Point replacements in a nanobody against a UVR domain-containing protein

The target is a UVR domain-containing protein from a Verrucomicrobiota bacterium, possibly just one domain of it.

Target sequence: MRGAATGGNPILSLSLFQINDFEGVVRDTQRNLDLFTFVNEHTDREDFSWGLQQFRPYVLMMNTRAKASISLAQGKFADAIVEIERGREAIVDFLQQSNFPELVSKSAEIAFLDEWLEEVRAKRPLSKLEIMQREMETAIAKELYERAAELRDAIKLLKTQKQV

Starting nanobody, numbered sequentially along the chain: QVQLQESGGGLVQPGGSLTLSCAASGYTGDIILMGWFRQAPGKENEGVAAISTDGGDTTYADSVKGRFTISRDNAKDTVYLRMNSLKPEDTAIYYCASLVKQEGRRYPPMYWGQGTQVTVSS

Computed backbone of the complex, before any changes:
Amino acid sequence: MRGAATGGNPILSLSLFQINDFEGVVRDTQRNLDLFTFVNEHTDREDFSWGLQQFRPYVLMMNTRAKASISLAQGKFADAIVEIERGREAIVDFLQQSNFPELVSKSAEIAFLDEWLEEVRAKRPLSKLEIMQREMETAIAKELYERAAELRDAIKLLKTQKQV
Amino acid sequence: QVQLQESGGGLVQPGGSLTLSCAASGYTGDIILMGWFRQAPGKENEGVAAISTDGGDTTYADSVKGRFTISRDNAKDTVYLRMNSLKPEDTAIYYCASLVKQEGRRYPPMYWGQGTQVTVSS
């Protein structure tokens, strides 16, 4: 990601606005999740709690969308994948522990995150290290063992030189 | 435009009382829940109280039980938080929240106010 000056630059203003919008969504959805948790932890009325908790999968999905979108805007595809996976698992765990575990297989929120996860994985650029590892595997499969050893040594050297 | 307007914050001495109000306007549909959260400097948001519209279900944090009372007006578009026996630990920005049921939506939208400062200090 390239650094840029703030203020006066329409492209930079749009990028900051987009990032700020996602951060606002993270803040707002987290507040909603905290409300659901608060009610669930402090009431002995299950119907009151479920009246809110039933929306938890949707709010978790939106929280996840915002978090992963912040990572994607920074070019951090691996981080975005982790965020999507965590959000998906939070929805699964919630539904499995509810009185309605069958909703896991019917969740539109899980389905959306699964589809999006596949899209993000497909668009992720391979790192230099990952490209070299794939080349080494190909060399081994073709019995090009001198080439494979060169790649192994280069990969090891790259790993020891990484300081950032 | 949905708006939640908090009011009633201020400076009060320990042991004192304040009443916060939050008026909702500009929404379509029915409010199904209103509540209060607070955030002190350097601390996480925490829930304070919530009230449903349908039966007067109320919920309170353990730290405020017996001291705070949440209520709604007859029109159910304004919520109040009566805060008695205030302690320095109650100092925070208090945020109003609402959950609004709208036709044609599969999930009710949620809205948050801008917050009102409560400071409990001698």

All complexes described here are computer models, so the outcomes drawn from them are predictions and not measurements.

The first mutant, P109K in CDR3, is favored by the calculation over the starting design. The original proline makes no steady contact with the target, and the lysine only brushes the target's Asp28 and Asn32. Elsewhere, binder Thr59 gains contact with target Val39 and a hydrogen bond to the backbone of target His42, and binder Leu99 reaches target Leu35, while binder Phe37 loses target Asp34. A positive charge near Asp28 may help, as may the freer backbone, although such light contact settles neither explanation. This mutant becomes the template, the best design so far, on which the next replacement is made.

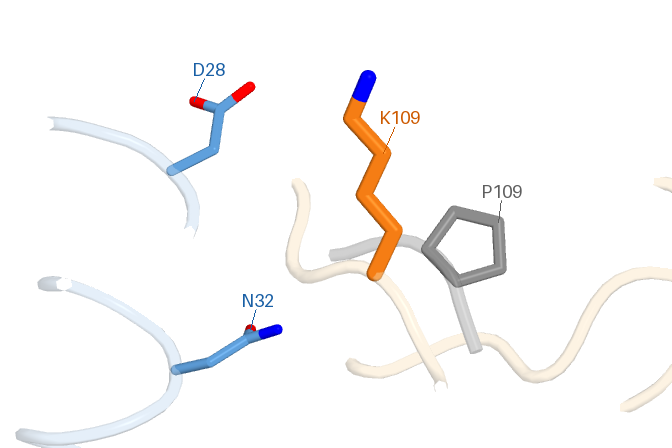
P109K near target Asp28 and Asn32, with the old binder laid onto the new pose; in the close-ups the old side chain is gray, the new one orange and the target's residues blue. Dashes in these pictures mark polar contacts in a single prediction; the text goes by what most predictions agree on, which may be fewer bonds.

D57I, in CDR2, is neither favored nor disfavored by the calculation. The binder's aspartate forms a salt bridge with Arg45, in a target loop, and lies against target Phe48. Isoleucine touches both but cannot pair with the charge, and binder Thr59 loses its Val39 contact and its hydrogen bond to His42. Either the salt bridge is worth little or the nonpolar contact makes up for it. The template keeps Asp57.

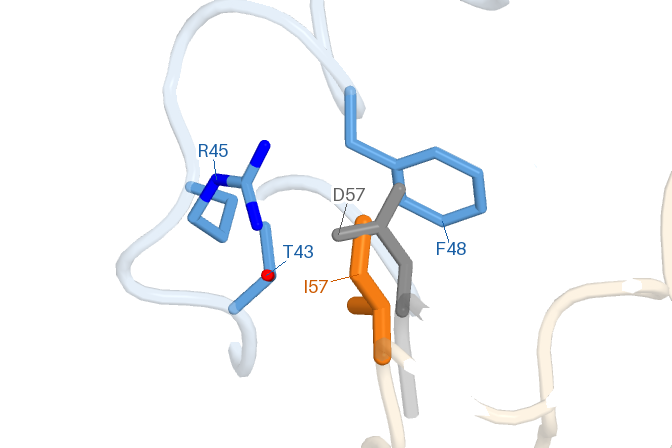
D57I with target Thr43, Arg45 and Phe48.

The calculation strongly disfavors T59R, also in CDR2. In the template, the threonine nestles against the target's Phe38, Val39 and His42 and hydrogen bonds to the His42 backbone. With arginine, the model finds no reliable placement for the nanobody, so there are no new contacts to interpret. A long, charged side chain probably does not fit where a compact one sits so close to a helix. Thr59 stays.

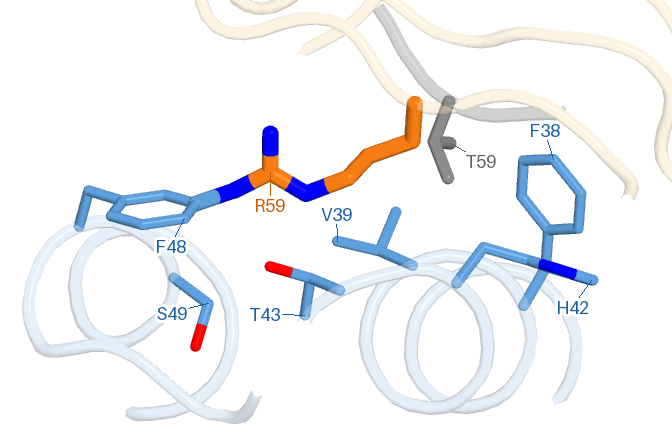
T59R with target Phe38, Val39, His42, Thr43 and Phe48.

L33E, in CDR1, is strongly disfavored by the calculation. The binder's leucine rests on a hydrophobic patch made of target Leu35, Phe48 and Leu52, and the glutamate keeps only Phe48. Binder Thr59 also loses its Val39 contact and its hydrogen bond to His42. The likely problem is that a carboxylate gives up water near this patch, finds no partner in return and covers the surface less well. The replacement is dropped.

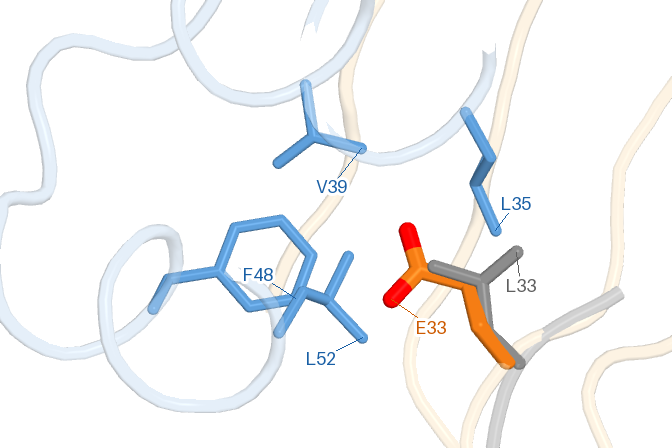
L33E with target Leu35, Val39, Phe48 and Leu52.

Next is M110L in CDR3, which the calculation favors. Methionine and leucine both lie against target Arg31 and Leu35, and both make a backbone hydrogen bond to target Asn32. Binder Tyr107 gains contact with Asn32, while Thr59 loses its Val39 contact and His42 hydrogen bond, so those Thr59 interactions are evidently not required for a good outcome. The contacts do not really explain the gain. Possibly leucine, with fewer rotatable bonds, fills the same space at a lower cost in flexibility. The template is now P109K/M110L.

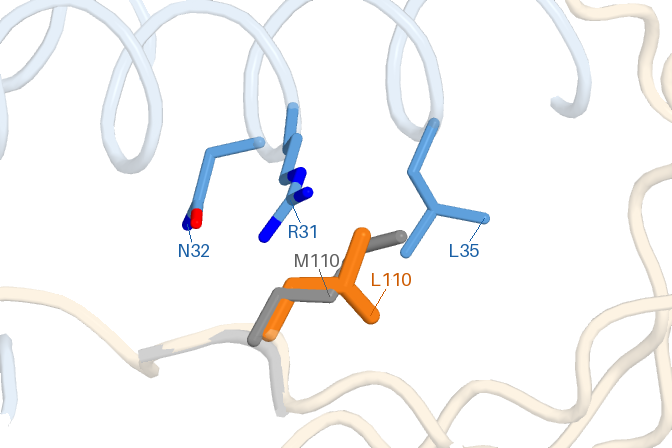
M110L with target Arg31, Asn32 and Leu35.

With R105F, the calculation shows no real preference. Neither arginine nor phenylalanine at this CDR3 position holds a steady contact with the target, and the only difference is that binder Leu110 now touches target Asn32. An aromatic ring presumably has little to offer when it has no surface to settle on. The template is unchanged.

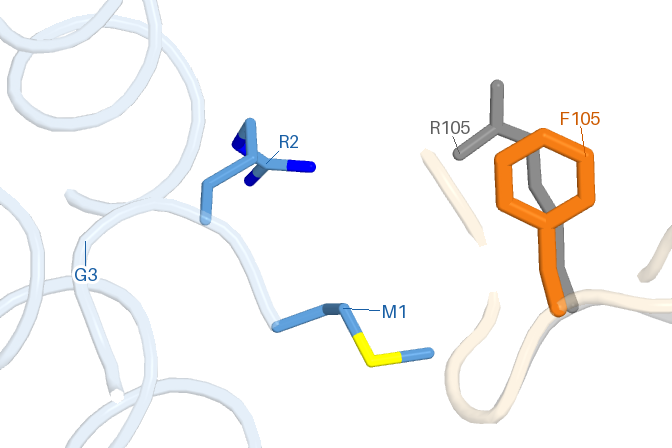
R105F with target Met1, Arg2 and Gly3.

The mutant L99N is strongly disfavored by the calculation. Leu99, in CDR3, touches target Leu35, whereas the asparagine touches target Leu52 instead. Further along the loop, binder Tyr107 loses target Asn32 and Val59, and the salt bridge that binder Lys109 makes with target Asp28 in the current template disappears. Leu110 picks up Asn32. Asparagine is close to leucine in size, which suggests that the trouble is a polar amide among nonpolar side chains, with the rest of CDR3 shifting in response. Leu99 is retained.

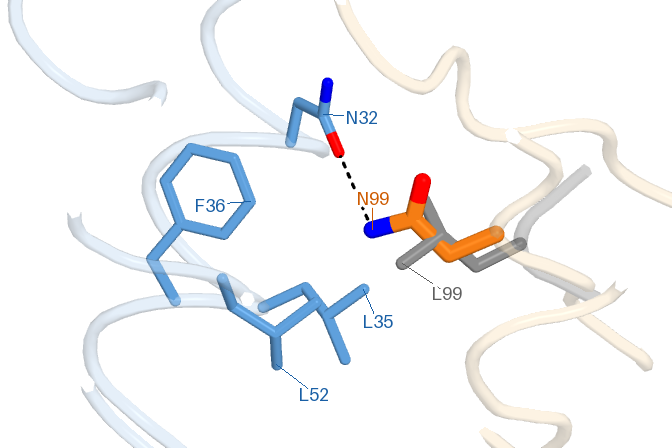
L99N with target Asn32, Leu35, Phe36 and Leu52.

P108T, in CDR3, is disfavored by the calculation. The proline lies against target Phe55, and its backbone hydrogen bonds to target Asn32. Threonine keeps the Phe55 contact but not the hydrogen bond. Its neighbors loosen as well, with binder Arg106 leaving target Tyr58 and Tyr107 leaving Asn32 and Phe55. New contacts from binder Leu33, Phe37 and Leu110 do not compensate. The proline ring probably holds this stretch in a shape that suits the target, and it stays in the template.

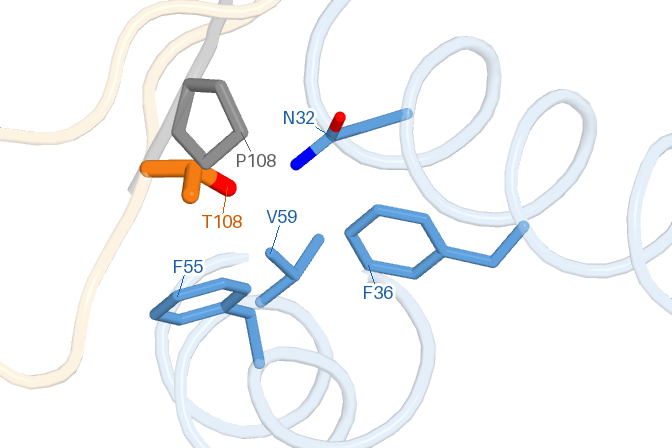
P108T with target Asn32, Phe36, Phe55 and Val59.

The calculation rates Y107G about level with the template. This CDR3 tyrosine spreads over the target's Asn32, Phe55, Tyr58 and Val59, while glycine only grazes Phe55 and Tyr58. The salt bridge from binder Lys109 to Asp28 and the backbone hydrogen bond from Leu110 to Asn32 also go, although Leu33 gains target Leu52 and Leu110 still touches Asn32. The contacts do not explain why so large a loss costs so little, and they are a reminder that a well-connected residue need not be essential. With no gain from glycine, the template keeps Tyr107.

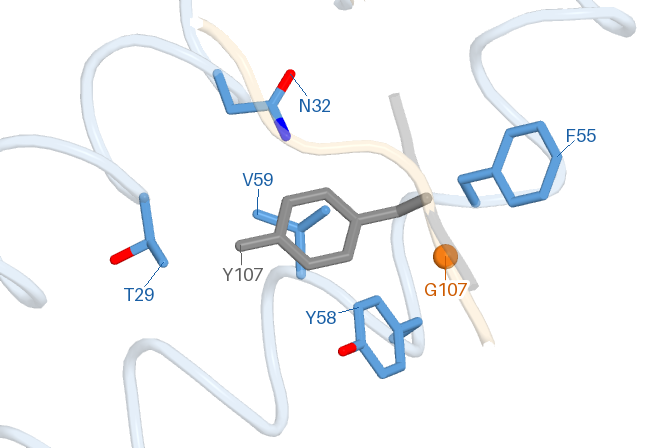
Y107G with target Thr29, Asn32, Phe55, Tyr58 and Val59.

Back in CDR2, the calculation disfavors S52L. Serine and leucine both touch target Phe48, so the larger side chain reaches no new partner. Binder Phe37, Thr59 and Leu110 gain interactions, but in CDR3, Leu99 loses target Leu35, Arg106 loses Tyr58 and Tyr107 loses Asn32. One reading is that the extra bulk against Phe48 tilts the nanobody and draws CDR3 away. Ser52 remains.

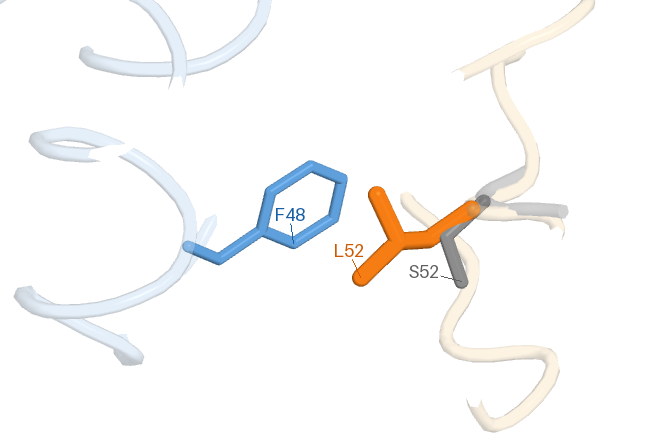
S52L with target Phe48.

L99A is disfavored by the calculation. Alanine gives up the leucine's contact with target Leu35 and finds no steady replacement for it. Binder Tyr107 loses target Asn32, and Leu110 loses its backbone hydrogen bond to that residue. The penalty is milder than with asparagine, which fits the idea that leaving a gap on this hydrophobic surface is costly and filling it with a polar group is costlier. The template keeps its leucine.

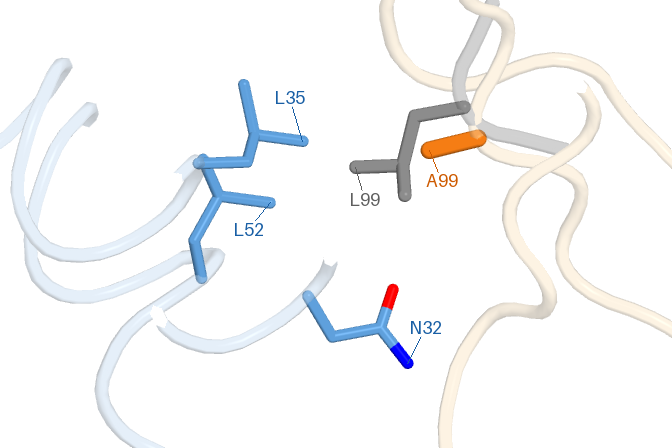
L99A with target Asn32, Leu35 and Leu52.

Y107K is strongly disfavored by the calculation. The tyrosine's contacts with target Asn32, Phe55, Tyr58 and Val59 have no counterpart to inspect, because the mutant cannot be placed on the target with any certainty. Since glycine is tolerated here, losing the ring is unlikely to be the whole cause. More plausibly, lysine brings a positive charge to a largely nonpolar surface. It is not carried forward.

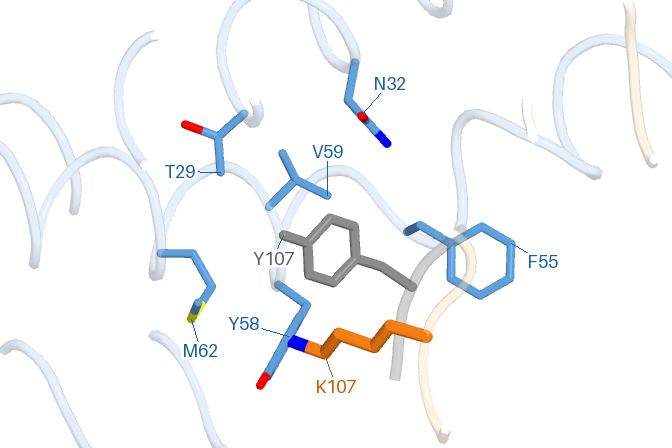
Y107K laid onto the earlier design's pose, with target Asn32, Phe55, Tyr58, Val59 and Met62.

The calculation disfavors L33I. In the current template, binder Leu33 touches target Leu35 and Phe48. Isoleucine keeps Phe48 but trades Leu35 for Leu52, while binder Tyr107 loses target Asn32 and Lys109 loses its salt bridge to Asp28. The two side chains are isomers, so shape is the likely issue, as isoleucine branches closer to the backbone. Together with the larger penalty for glutamate, this suggests that the site needs both nonpolar character and leucine's reach. Leu33 stays.

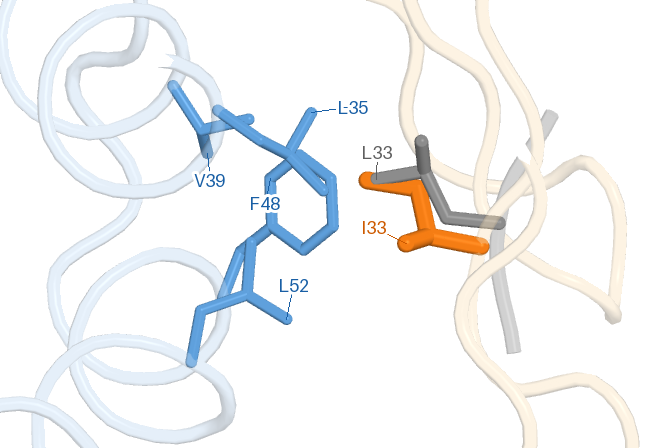
L33I with target Leu35, Val39, Phe48 and Leu52.

T59P is favored by the calculation. Proline touches target Phe38 and His42, just as threonine does in the current template, and the differences appear around it. Binder Tyr60 gains a backbone hydrogen bond to His42, Asp57 gains a hydrogen bond to target Thr43, and the salt bridge to target Arg45 passes from binder Asp57 to Asp54. A compact, rigid ring may set this part of CDR2 in a better position against the end of the helix and the following loop, which would also fit the poor showing of arginine. The template becomes T59P/P109K/M110L.

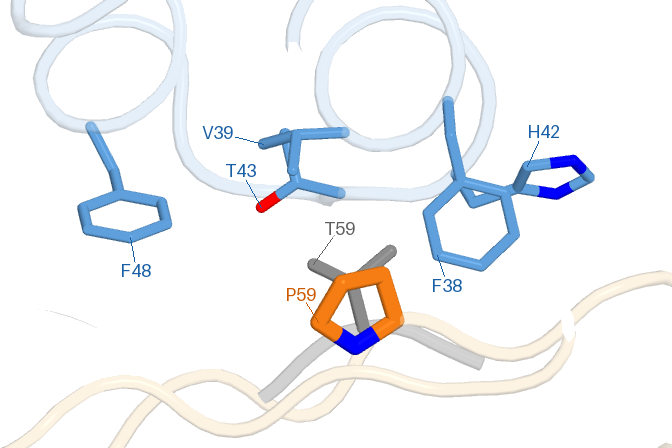
T59P with target Phe38, Val39, His42, Thr43 and Phe48.

L110D is disfavored by the calculation. The binder's leucine touches target Arg31, Asn32 and Leu35 and makes a backbone hydrogen bond to Asn32. Aspartate retains only a contact with Asn32 and forms no salt bridge with the nearby Arg31. Binder Leu99 gains target Phe36 and binder Arg106 pairs with target Glu109, but these are not enough. As methionine and leucine both cover Leu35 and Arg31, the position appears to call for a nonpolar side chain of about their size. Leu110 is kept.

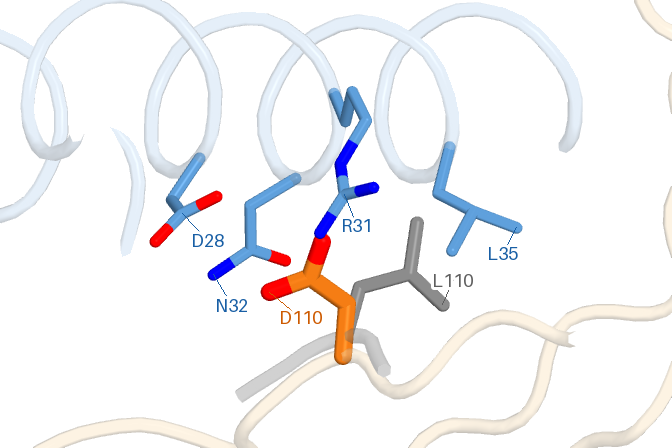
L110D with target Asp28, Arg31, Asn32 and Leu35.

The best design overall is T59P/P109K/M110L. The calculation strongly favors it over the starting nanobody, and its interface is modeled with confidence.

Final sequence: QVQLQESGGGLVQPGGSLTLSCAASGYTGDIILMGWFRQAPGKENEGVAAISTDGGDTPYADSVKGRFTISRDNAKDTVYLRMNSLKPEDTAIYYCASLVKQEGRRYPKLYWGQGTQVTVSS

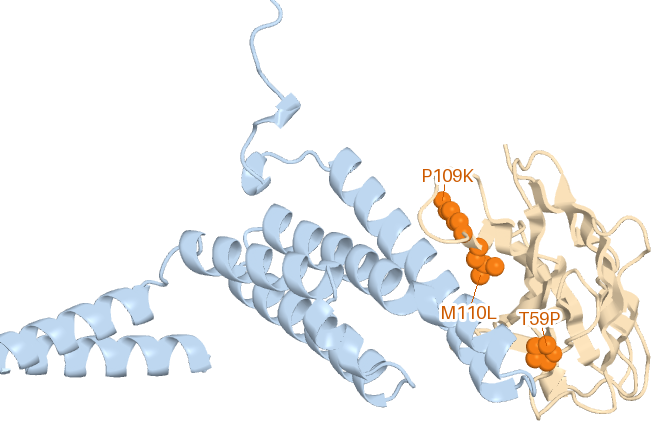
The whole final complex, with the target in pale blue, the binder in pale orange and the side chains that differ from the start as orange spheres.

For this target, the predictions favor a binder that covers the hydrophobic surface around Leu35, Phe48, Leu52 and Phe55 with well-fitted nonpolar side chains. Leucines at binder positions 33, 99 and 110 all meet target Leu35 and appear to carry the center of the interface. Binder Pro108 is preferred against Phe55, where its backbone also bonds to Asn32. In CDR2, compact residues do best, with serine at 52 beside target Phe48 and proline at 59 against Phe38 and His42.

Charged residues are accommodated where the target offers a partner, as with binder Lys109 near Asp28 and binder Asp54 near Arg45. Positions 57 and 105 each accept a nonpolar replacement with no predicted benefit, and Tyr107 can give way to glycine despite its broad contact. The changes the predictions argue against are charge at binder positions 33, 59, 107 or 110, a polar or undersized residue at 99, isoleucine's branching at 33, extra bulk at 52, and trading the proline at 108 for threonine.